The target is thiamine-phosphate synthase from Chloroflexota.

Target sequence: MNNLLLDTNGVCLVTDESYLTDMNFYNKIDMAVKAGLDIVQVRSKSASTIQLYELAHKIRILFPSIKLIINNNIEVALAVNAEAIQLSESSMSPEAVRFKIENRLYIGKSVHSLDAAINAEKSGVDYLIVGTIFPSNSHPGFTASGVDLIKNITSSVSIPVLGIGGITHKNSDSVINNGAFGVAVIGEILHANDVYQATKTLIDNVQYCKAHNK

Starting binder sequence: MRPIISESQAADIRRYFQDRLDTDDFELDGEDLSPEEIEKQKALFKAIFRAAIKNEDEDDNVISDEEYARLQ

The two are predicted to dock like this:
């Protein structure tokens, strides 16, 4: 019954590579935390294990109250005392992770279809991140799945779901109203003109929808 | 915060990291590393693995095997 997401405000920040170039990267996370952000996924496509550890450790130290998800790397997750590991298609299977560390970490799985979501639940993952929901600049020509994917998945699985991909304060309500527990975002927070206000608005929208869902 | 585990499970996790420390077996990053780069990376991996072991030693969510079995 214990699940990582249920005690959160329903907005997860996912990091990008901007920690390498943006002098304000950690100040932006500080502003987001002040606005109520309580969960961060540390993700970096380019990082070695050592580099990922340094990023995750700094976030852990600077923001000790947040819940921390580490993308893919078990050793880093345990070394920074993270709560969870996030797996993708290219990661170890949930079963292989459980074999190595049993129940030590919550496990999230990134899925892109109903069948993958059902299989991930059967594999014993604790939550899902479902994407890409809306059009995004990350992958030119990539087809967004829309909120119907969220509806179909949340109707078929019992574990919590976050939507990801192209989510903003303008469309987050449709994600929650179709059954998501919350949303995961990168640029809506990290690339906002006013990170505090962008984060607060997104949390308020998510919480409002959850309080008024049938 | 993190899931509750038993003392036996925590010991298995500590052993996983300790075995890697004992054998000096790390996947280093890069090709054609100098001896200085190798030693620097190994020192950093050892710090990472020792931190993971320390976390298991200090985690309040590790409970006795008997108590864990009652929760199942």
């Amino acid at each position: 019954m214990n699940n990582l997401l249920l005690d959160t405000n329903g907005v997860c920040l996912v990091t990008d590579e901007s920690y390498l170039t943006d002098m304000n990267f950690y100040n932006k996370i500080d502003m987001a935390v002040k606005a109520g952000l309580d969960i961060v996924q540390v993700r970096s496509k380019s990082a070695s294990t050592i580099q990922l550890y340094e990023l995750a450790h700094k976030i852990r130290i600077l923001f000790p109250s947040i819940k921390l998800i580490i993308n893919n790397n078990i050793e880093v997750a345990l070394a920074v005392n993270a709560e969870a590991i996030q797996l993708s298609e290219s990661s170890m299977s949930p079963e292989a992770v459980r074999f190595k560390i049993e129940n030590r970490l919550y496990i999230g799985k990134s899925v892109h279809s109903l069948d993958a979501a059902i299989n991930a639940e059967k594999s014993g993952v604790d939550y899902l991140i479902v994407g890409t929901i809306f059009p995004s600049n990350s992958h030119p020509g990539f087809t967004a799945s829309g909120v119907d994917l969220i509806k179909n998945i949340t109707s078929s699985v019992s574990i919590p779901v976050l939507g990801i991909g192209g989510i903003t304060h303008k469309n987050s309500d449709s994600v929650i109203n179709n059954g998501a527990f919350g949303v995961a975002v990168i640029g809506e927070i990290l690339h906002a003109n006013d990170v505090y206000q962008a984060t607060k608005t997104l949390i308020d929208n998510v919480q409002y929808c959850k309080a008024h869902n049938k | 915060m993190r899931p509750i585990i038993s003392e036996s499970q925590a010991a298995d996790i500590r052993r996983y990291f300790q075995d890697r420390l004992d054998t000096d077996d790390f996947e280093l990053d890069g090709e054609d590393l100098s001896p200085e780069e190798i030693e620097k990376q190994k020192a950093l991996f050892k710090a990472i693995f020792r931190a993971a072991i320390k976390n298991e030693d200090e985690d309040d969510n590790v409970i006795s095997d008997e108590e864990y079995a009652r929760l199942q």

However plausible they seem, the structures and binding effects described here are computed, not measured.

What does Ala51→Gln do in the binder's second helix?

Prediction: Predicted affinity increases, and this variant becomes the parent sequence for the next step. Alanine rests against target Ala79, whereas glutamine only grazes target Tyr53 and Ala79. These light contacts do not explain the gain.

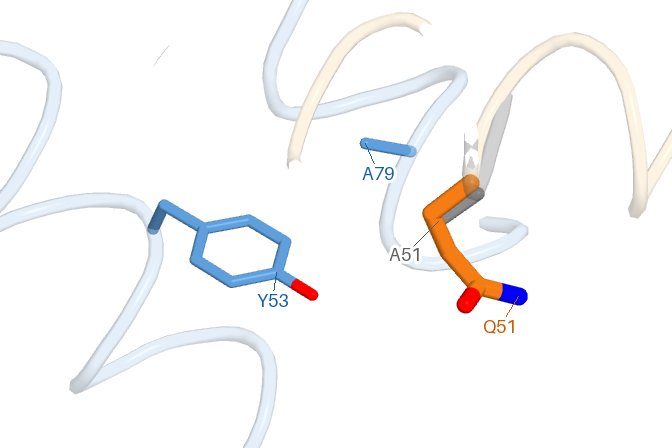
Ala51→Gln, with the old side chain in gray, the new one in orange, and target Tyr53 and Ala79 in blue. Each close-up shows one of several predicted models, with close polar atoms joined by dashes; the discussion ignores those that don't recur across predictions.

How does the binder fare with Asp29→Tyr in a loop and Leu44→Asp in the second helix?

Prediction: The pair is predicted to be very damaging and is dropped. In the parent sequence, Asp29 meets target Ser48 and Leu44 meets target Ile50. The variant cannot be placed reliably, so loop crowding and a charge beside a nonpolar residue are only possible causes.

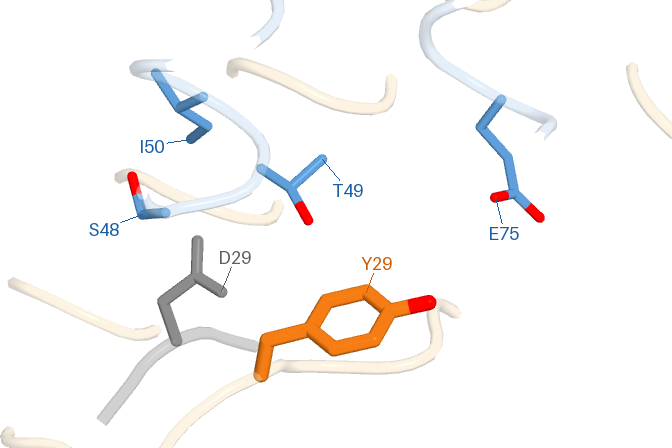
Asp29→Tyr overlaid on the parent pose, with target Ser48, Thr49, Ile50 and Glu75.

What if Asp29→Leu accompanies Phe45→Tyr in the second helix?

Prediction: Predicted binding is greatly reduced, and neither mutation is kept. Leu29 loses most of the contact with target Ser48, while Tyr45 lies against target Thr49 and Ile50 as phenylalanine did. Either the missing carboxylate or the added hydroxyl could be responsible.

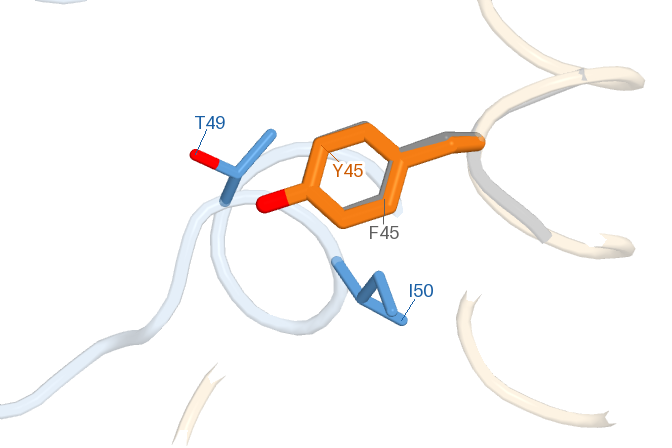
Phe45→Tyr beside target Thr49 and Ile50.

What follows from Glu56→Gln in the second helix?

Prediction: This mutation is predicted to weaken binding, so the parent sequence stands. A salt bridge to target Arg104 becomes a hydrogen bond. Binder Arg2 and Pro3 also lose their hydrogen bonds to target Asn81 and Arg104, respectively, so the cost may be spread over several positions.

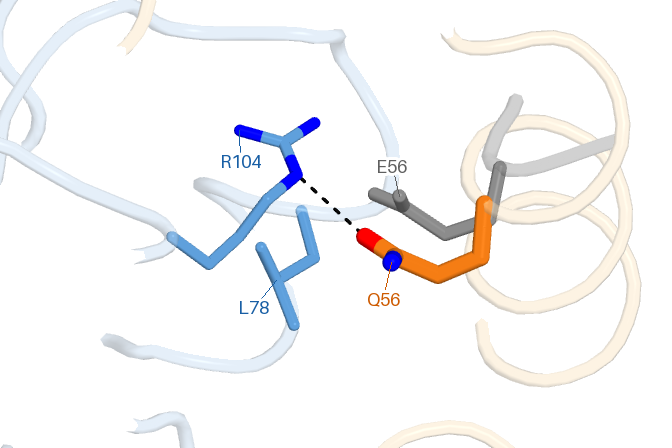
Glu56→Gln with target Leu78 and Arg104.

How do Arg2→Met in the N-terminal loop and Phe49→His in the second helix act together?

Prediction: The variant underperforms badly in silico and is set aside. Arg2 had hydrogen-bonded to target Asn81 and touched target Ala82, Glu83 and Arg104, while Phe49 lay against target Glu75. No dependable model of the new complex emerges, and neither mutation can be singled out.

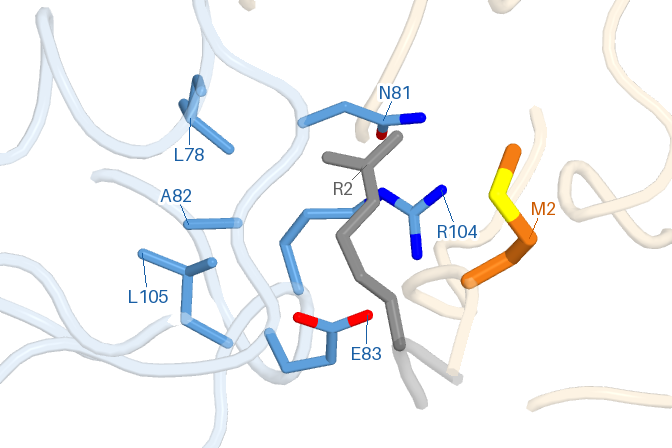
Arg2→Met superimposed on the parent pose, with target Leu78, Asn81, Ala82, Glu83, Arg104 and Leu105.

What is the effect of Arg2→Lys alone?

Prediction: Predicted affinity decreases, and arginine stays. Lysine preserves the charge and the hydrogen bond to target Asn81 but no longer fits against target Ala82 and Arg104. This suggests that arginine's broad guanidinium group offers something beyond charge.

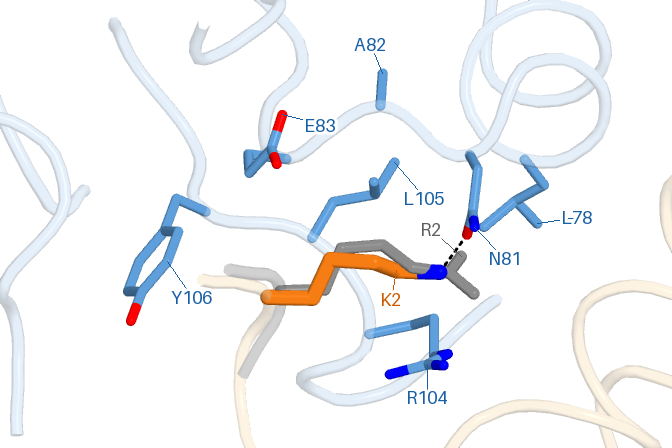
Arg2→Lys among target residues including Asn81, Ala82, Glu83 and Arg104.

What about changing two neighbors, Arg2→Tyr and Pro3→Ser?

Prediction: This step is predicted to weaken binding sharply and is discarded. Tyr2 hydrogen-bonds to target Glu83 but gives up arginine's other contacts. Pro3 had nestled along target Asn103 through Tyr106, whereas serine only touches target Arg104 and bonds to the backbone of target Asn103. A more flexible loop covering less surface is a plausible cause.

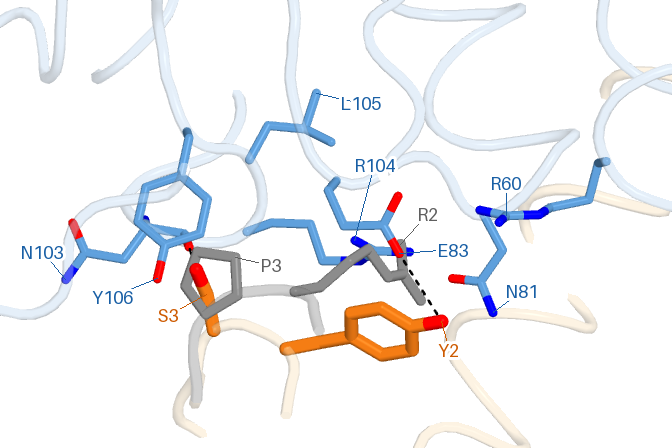
Arg2→Tyr and Pro3→Ser near target Asn81, Glu83 and Asn103 through Tyr106.

What happens with Phe49→Tyr and Asn55→Asp, both in the second helix?

Prediction: Predicted affinity decreases steeply, leaving the parent sequence in place. Phe49 had contacted target Glu75, and Asn55 had hydrogen-bonded to the backbone of target Leu78 and Ala79. Aspartate cannot donate such bonds, which may matter, but the variant's placement is uncertain and tyrosine could also contribute.

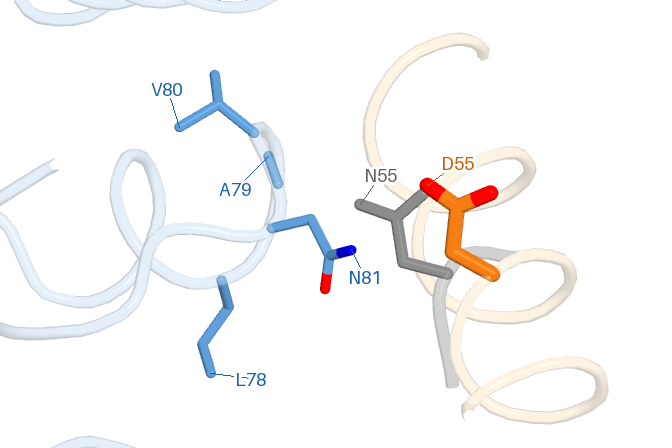
Asn55→Asp with target Leu78, Ala79, Val80 and Asn81.

How does the binder respond to Arg20→Gly in its first helix?

Prediction: The mutation is predicted to be highly damaging and is not retained. It removes a salt bridge to target Glu75, and no trustworthy bound arrangement is found. Glycine may also destabilize the helix.

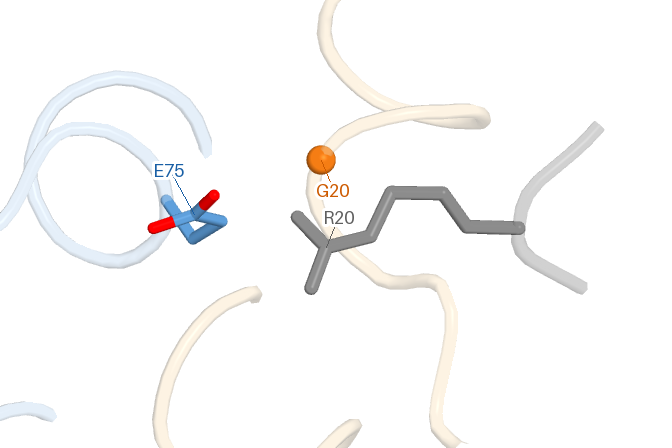
Arg20→Gly overlaid on the parent pose, with target Glu75.

What comes of pairing Asp12→Asn in the first helix with Glu56→Leu?

Prediction: Predicted binding is improved, and both mutations enter the parent sequence. Asp12 sat near the like charge of target Glu102, whereas neutral asparagine hydrogen-bonds to it. Leu56 gives up the salt bridge to target Arg104 and hardly reaches that residue. Elsewhere, binder Ile13 gains contact with target Glu102 and binder Gln51 with target Ala79, while binder Arg2 loses contacts with target Asn81 and Arg104. Relief of repulsion may outweigh the losses, though neither mutation is tested alone.

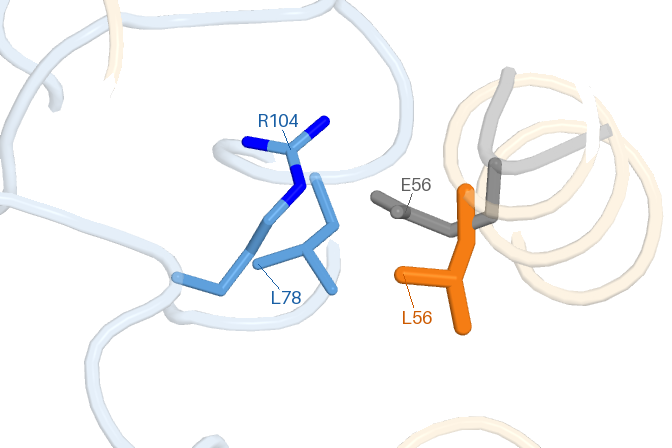
Glu56→Leu beside target Leu78 and Arg104.

What does Leu44→Gly do by itself?

Prediction: Predicted binding is essentially unchanged, and the parent sequence keeps leucine. Most of this position's contact with target Ile50 disappears, while binder Ile48 gains contact with target Glu75. The leucine side chain appears dispensable.

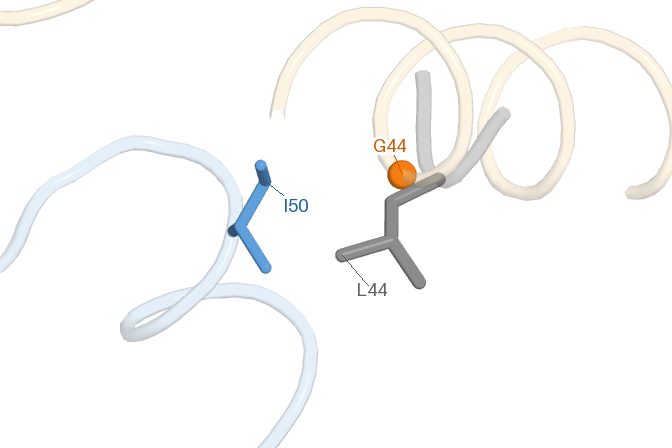
Leu44→Gly next to target Ile50.

And if Leu44→Gly comes with Phe17→Leu in the first helix?

Prediction: The pair outperforms the parent sequence in silico, and both are carried forward. Phe17 touched target Glu75 and Leu78, whereas leucine keeps only the nonpolar contact with the latter. Gly44 again just skims target Ile50, and binder Ile48 again reaches target Glu75. Binder Asp29 gains a hydrogen bond to target Thr49, and binder Arg2 regains contact with target Asn81. Since Leu44→Gly alone is neutral, Phe17→Leu probably drives the gain, perhaps by letting the binder settle more snugly.

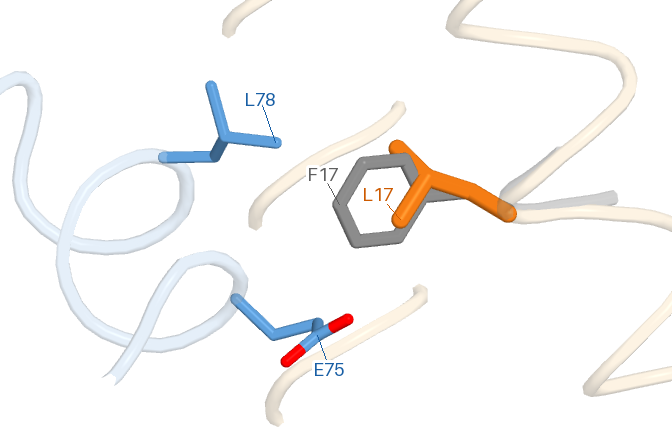
Phe17→Leu with target Glu75 and Leu78.

Where do Arg2→Trp and Phe49→Ser leave the binder?

Prediction: Predicted binding is reduced, and the pair is dropped. Tryptophan keeps contact with target Asn81 and Glu83 and trades target Ala82 for Arg104. Serine scarcely reaches target Glu75, although binder Tyr16 now leans on it. Losing the Phe49 ring may be the cost, but the two effects cannot be separated.

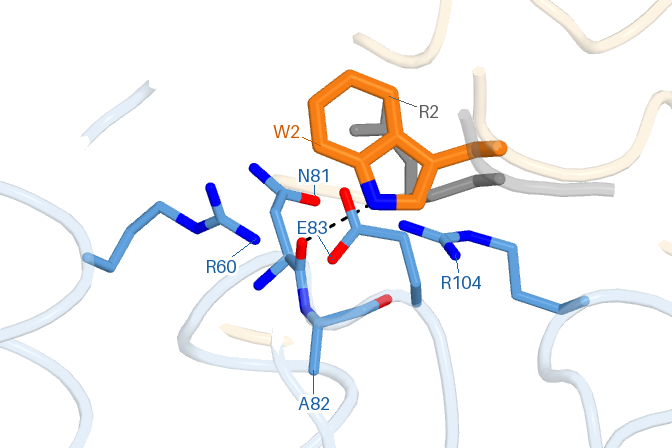
Arg2→Trp with target Arg60, Asn81, Ala82, Glu83 and Arg104.

What results from Leu17→Phe together with Gln41→Val in the second helix?

Prediction: A large decrease in predicted affinity follows, so neither is adopted. Phe17 again touches target Glu75 as well as Leu78, and valine contacts target Ile50 as glutamine did. The outcome fits a preference for leucine at position 17, but the contacts do not explain its size. Valine's low helix propensity may add to it.

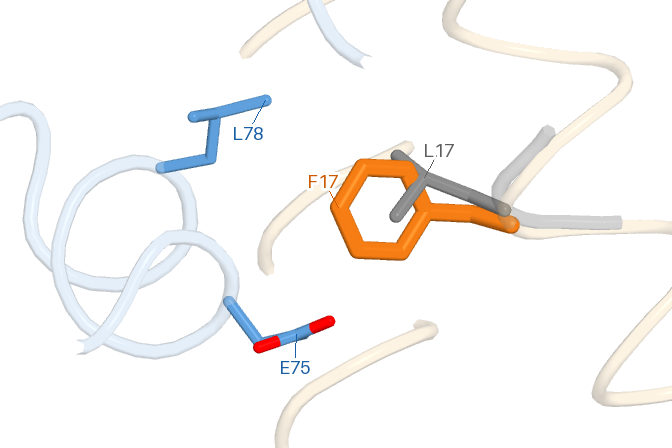
Leu17→Phe beside target Glu75 and Leu78.

How do Met1→Lys at the N-terminus and Phe49→Glu compare with the parent sequence?

Prediction: They underperform in silico and are not kept. Met1 only brushes target Lys67, Glu83 and Tyr106, and lysine brushes the latter two. Glu49 still contacts target Glu75 but brings a like charge beside it, a possible source of repulsion. Binder Arg20 gains contact with target Glu75, while binder Asp29 loses its hydrogen bond to target Thr49 and binder Gln41 leaves target Ile50.

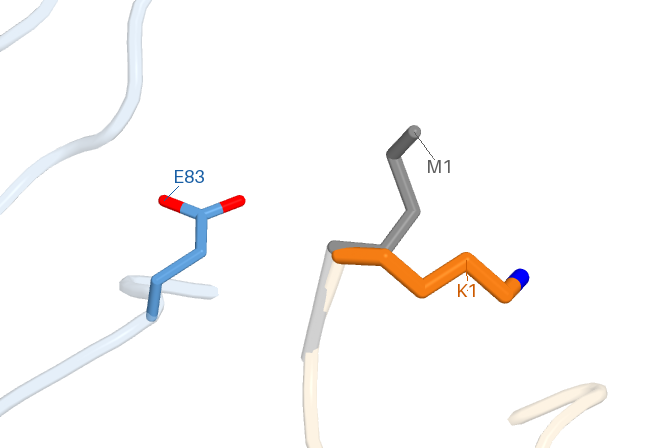
Met1→Lys near target Glu83.

Which design ranks highest overall?

Prediction: The variant carrying Asp12→Asn, Phe17→Leu, Leu44→Gly, Ala51→Gln and Glu56→Leu far outperforms the starting binder in silico, and its interface is modelled with confidence.

Its sequence: MRPIISESQAANIRRYLQDRLDTDDFELDGEDLSPEEIEKQKAGFKAIFRQAIKNLDEDDNVISDEEYARLQ

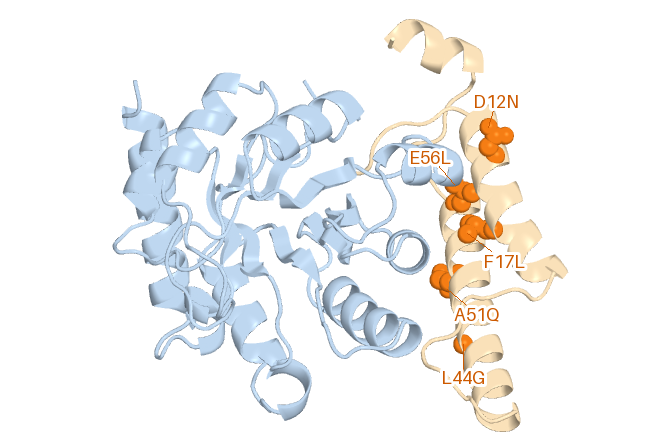
The whole final complex, with the target in pale blue, the binder in pale orange, and side chains that differ from the start as orange spheres.

What does this target want from a binder?

The predictions favor a largely nonpolar center: binder Leu17, Phe45, Ile48, Phe49 and Ala52 against target Thr49, Ile50, Tyr53, Glu75, Leu78 and Ala79. Leucine appears preferable to phenylalanine at binder position 17, glutamine beats alanine at 51, and 44 can do without a side chain.

Around this center, they favor matched polar groups. Binder Asn12 hydrogen-bonds to target Glu102, binder Asp29 to target Thr49, and binder Asn55 to the target backbone. Binder Asp59 keeps a salt bridge to target Arg104, while binder Arg2 and Pro3 lie along the target's loops. Arginine is strongly favored over glycine at binder position 20, although in the final model it sits near target Lys100 without its earlier salt bridge.

The predictions argue against Arg2→Lys, Arg20→Gly and Glu56→Gln as single mutations. More tentatively, since the evidence comes from paired mutations, they discourage replacing binder Pro3, Asp29, Phe49 or Asn55, or placing acidic side chains beside target Glu75 and Glu102.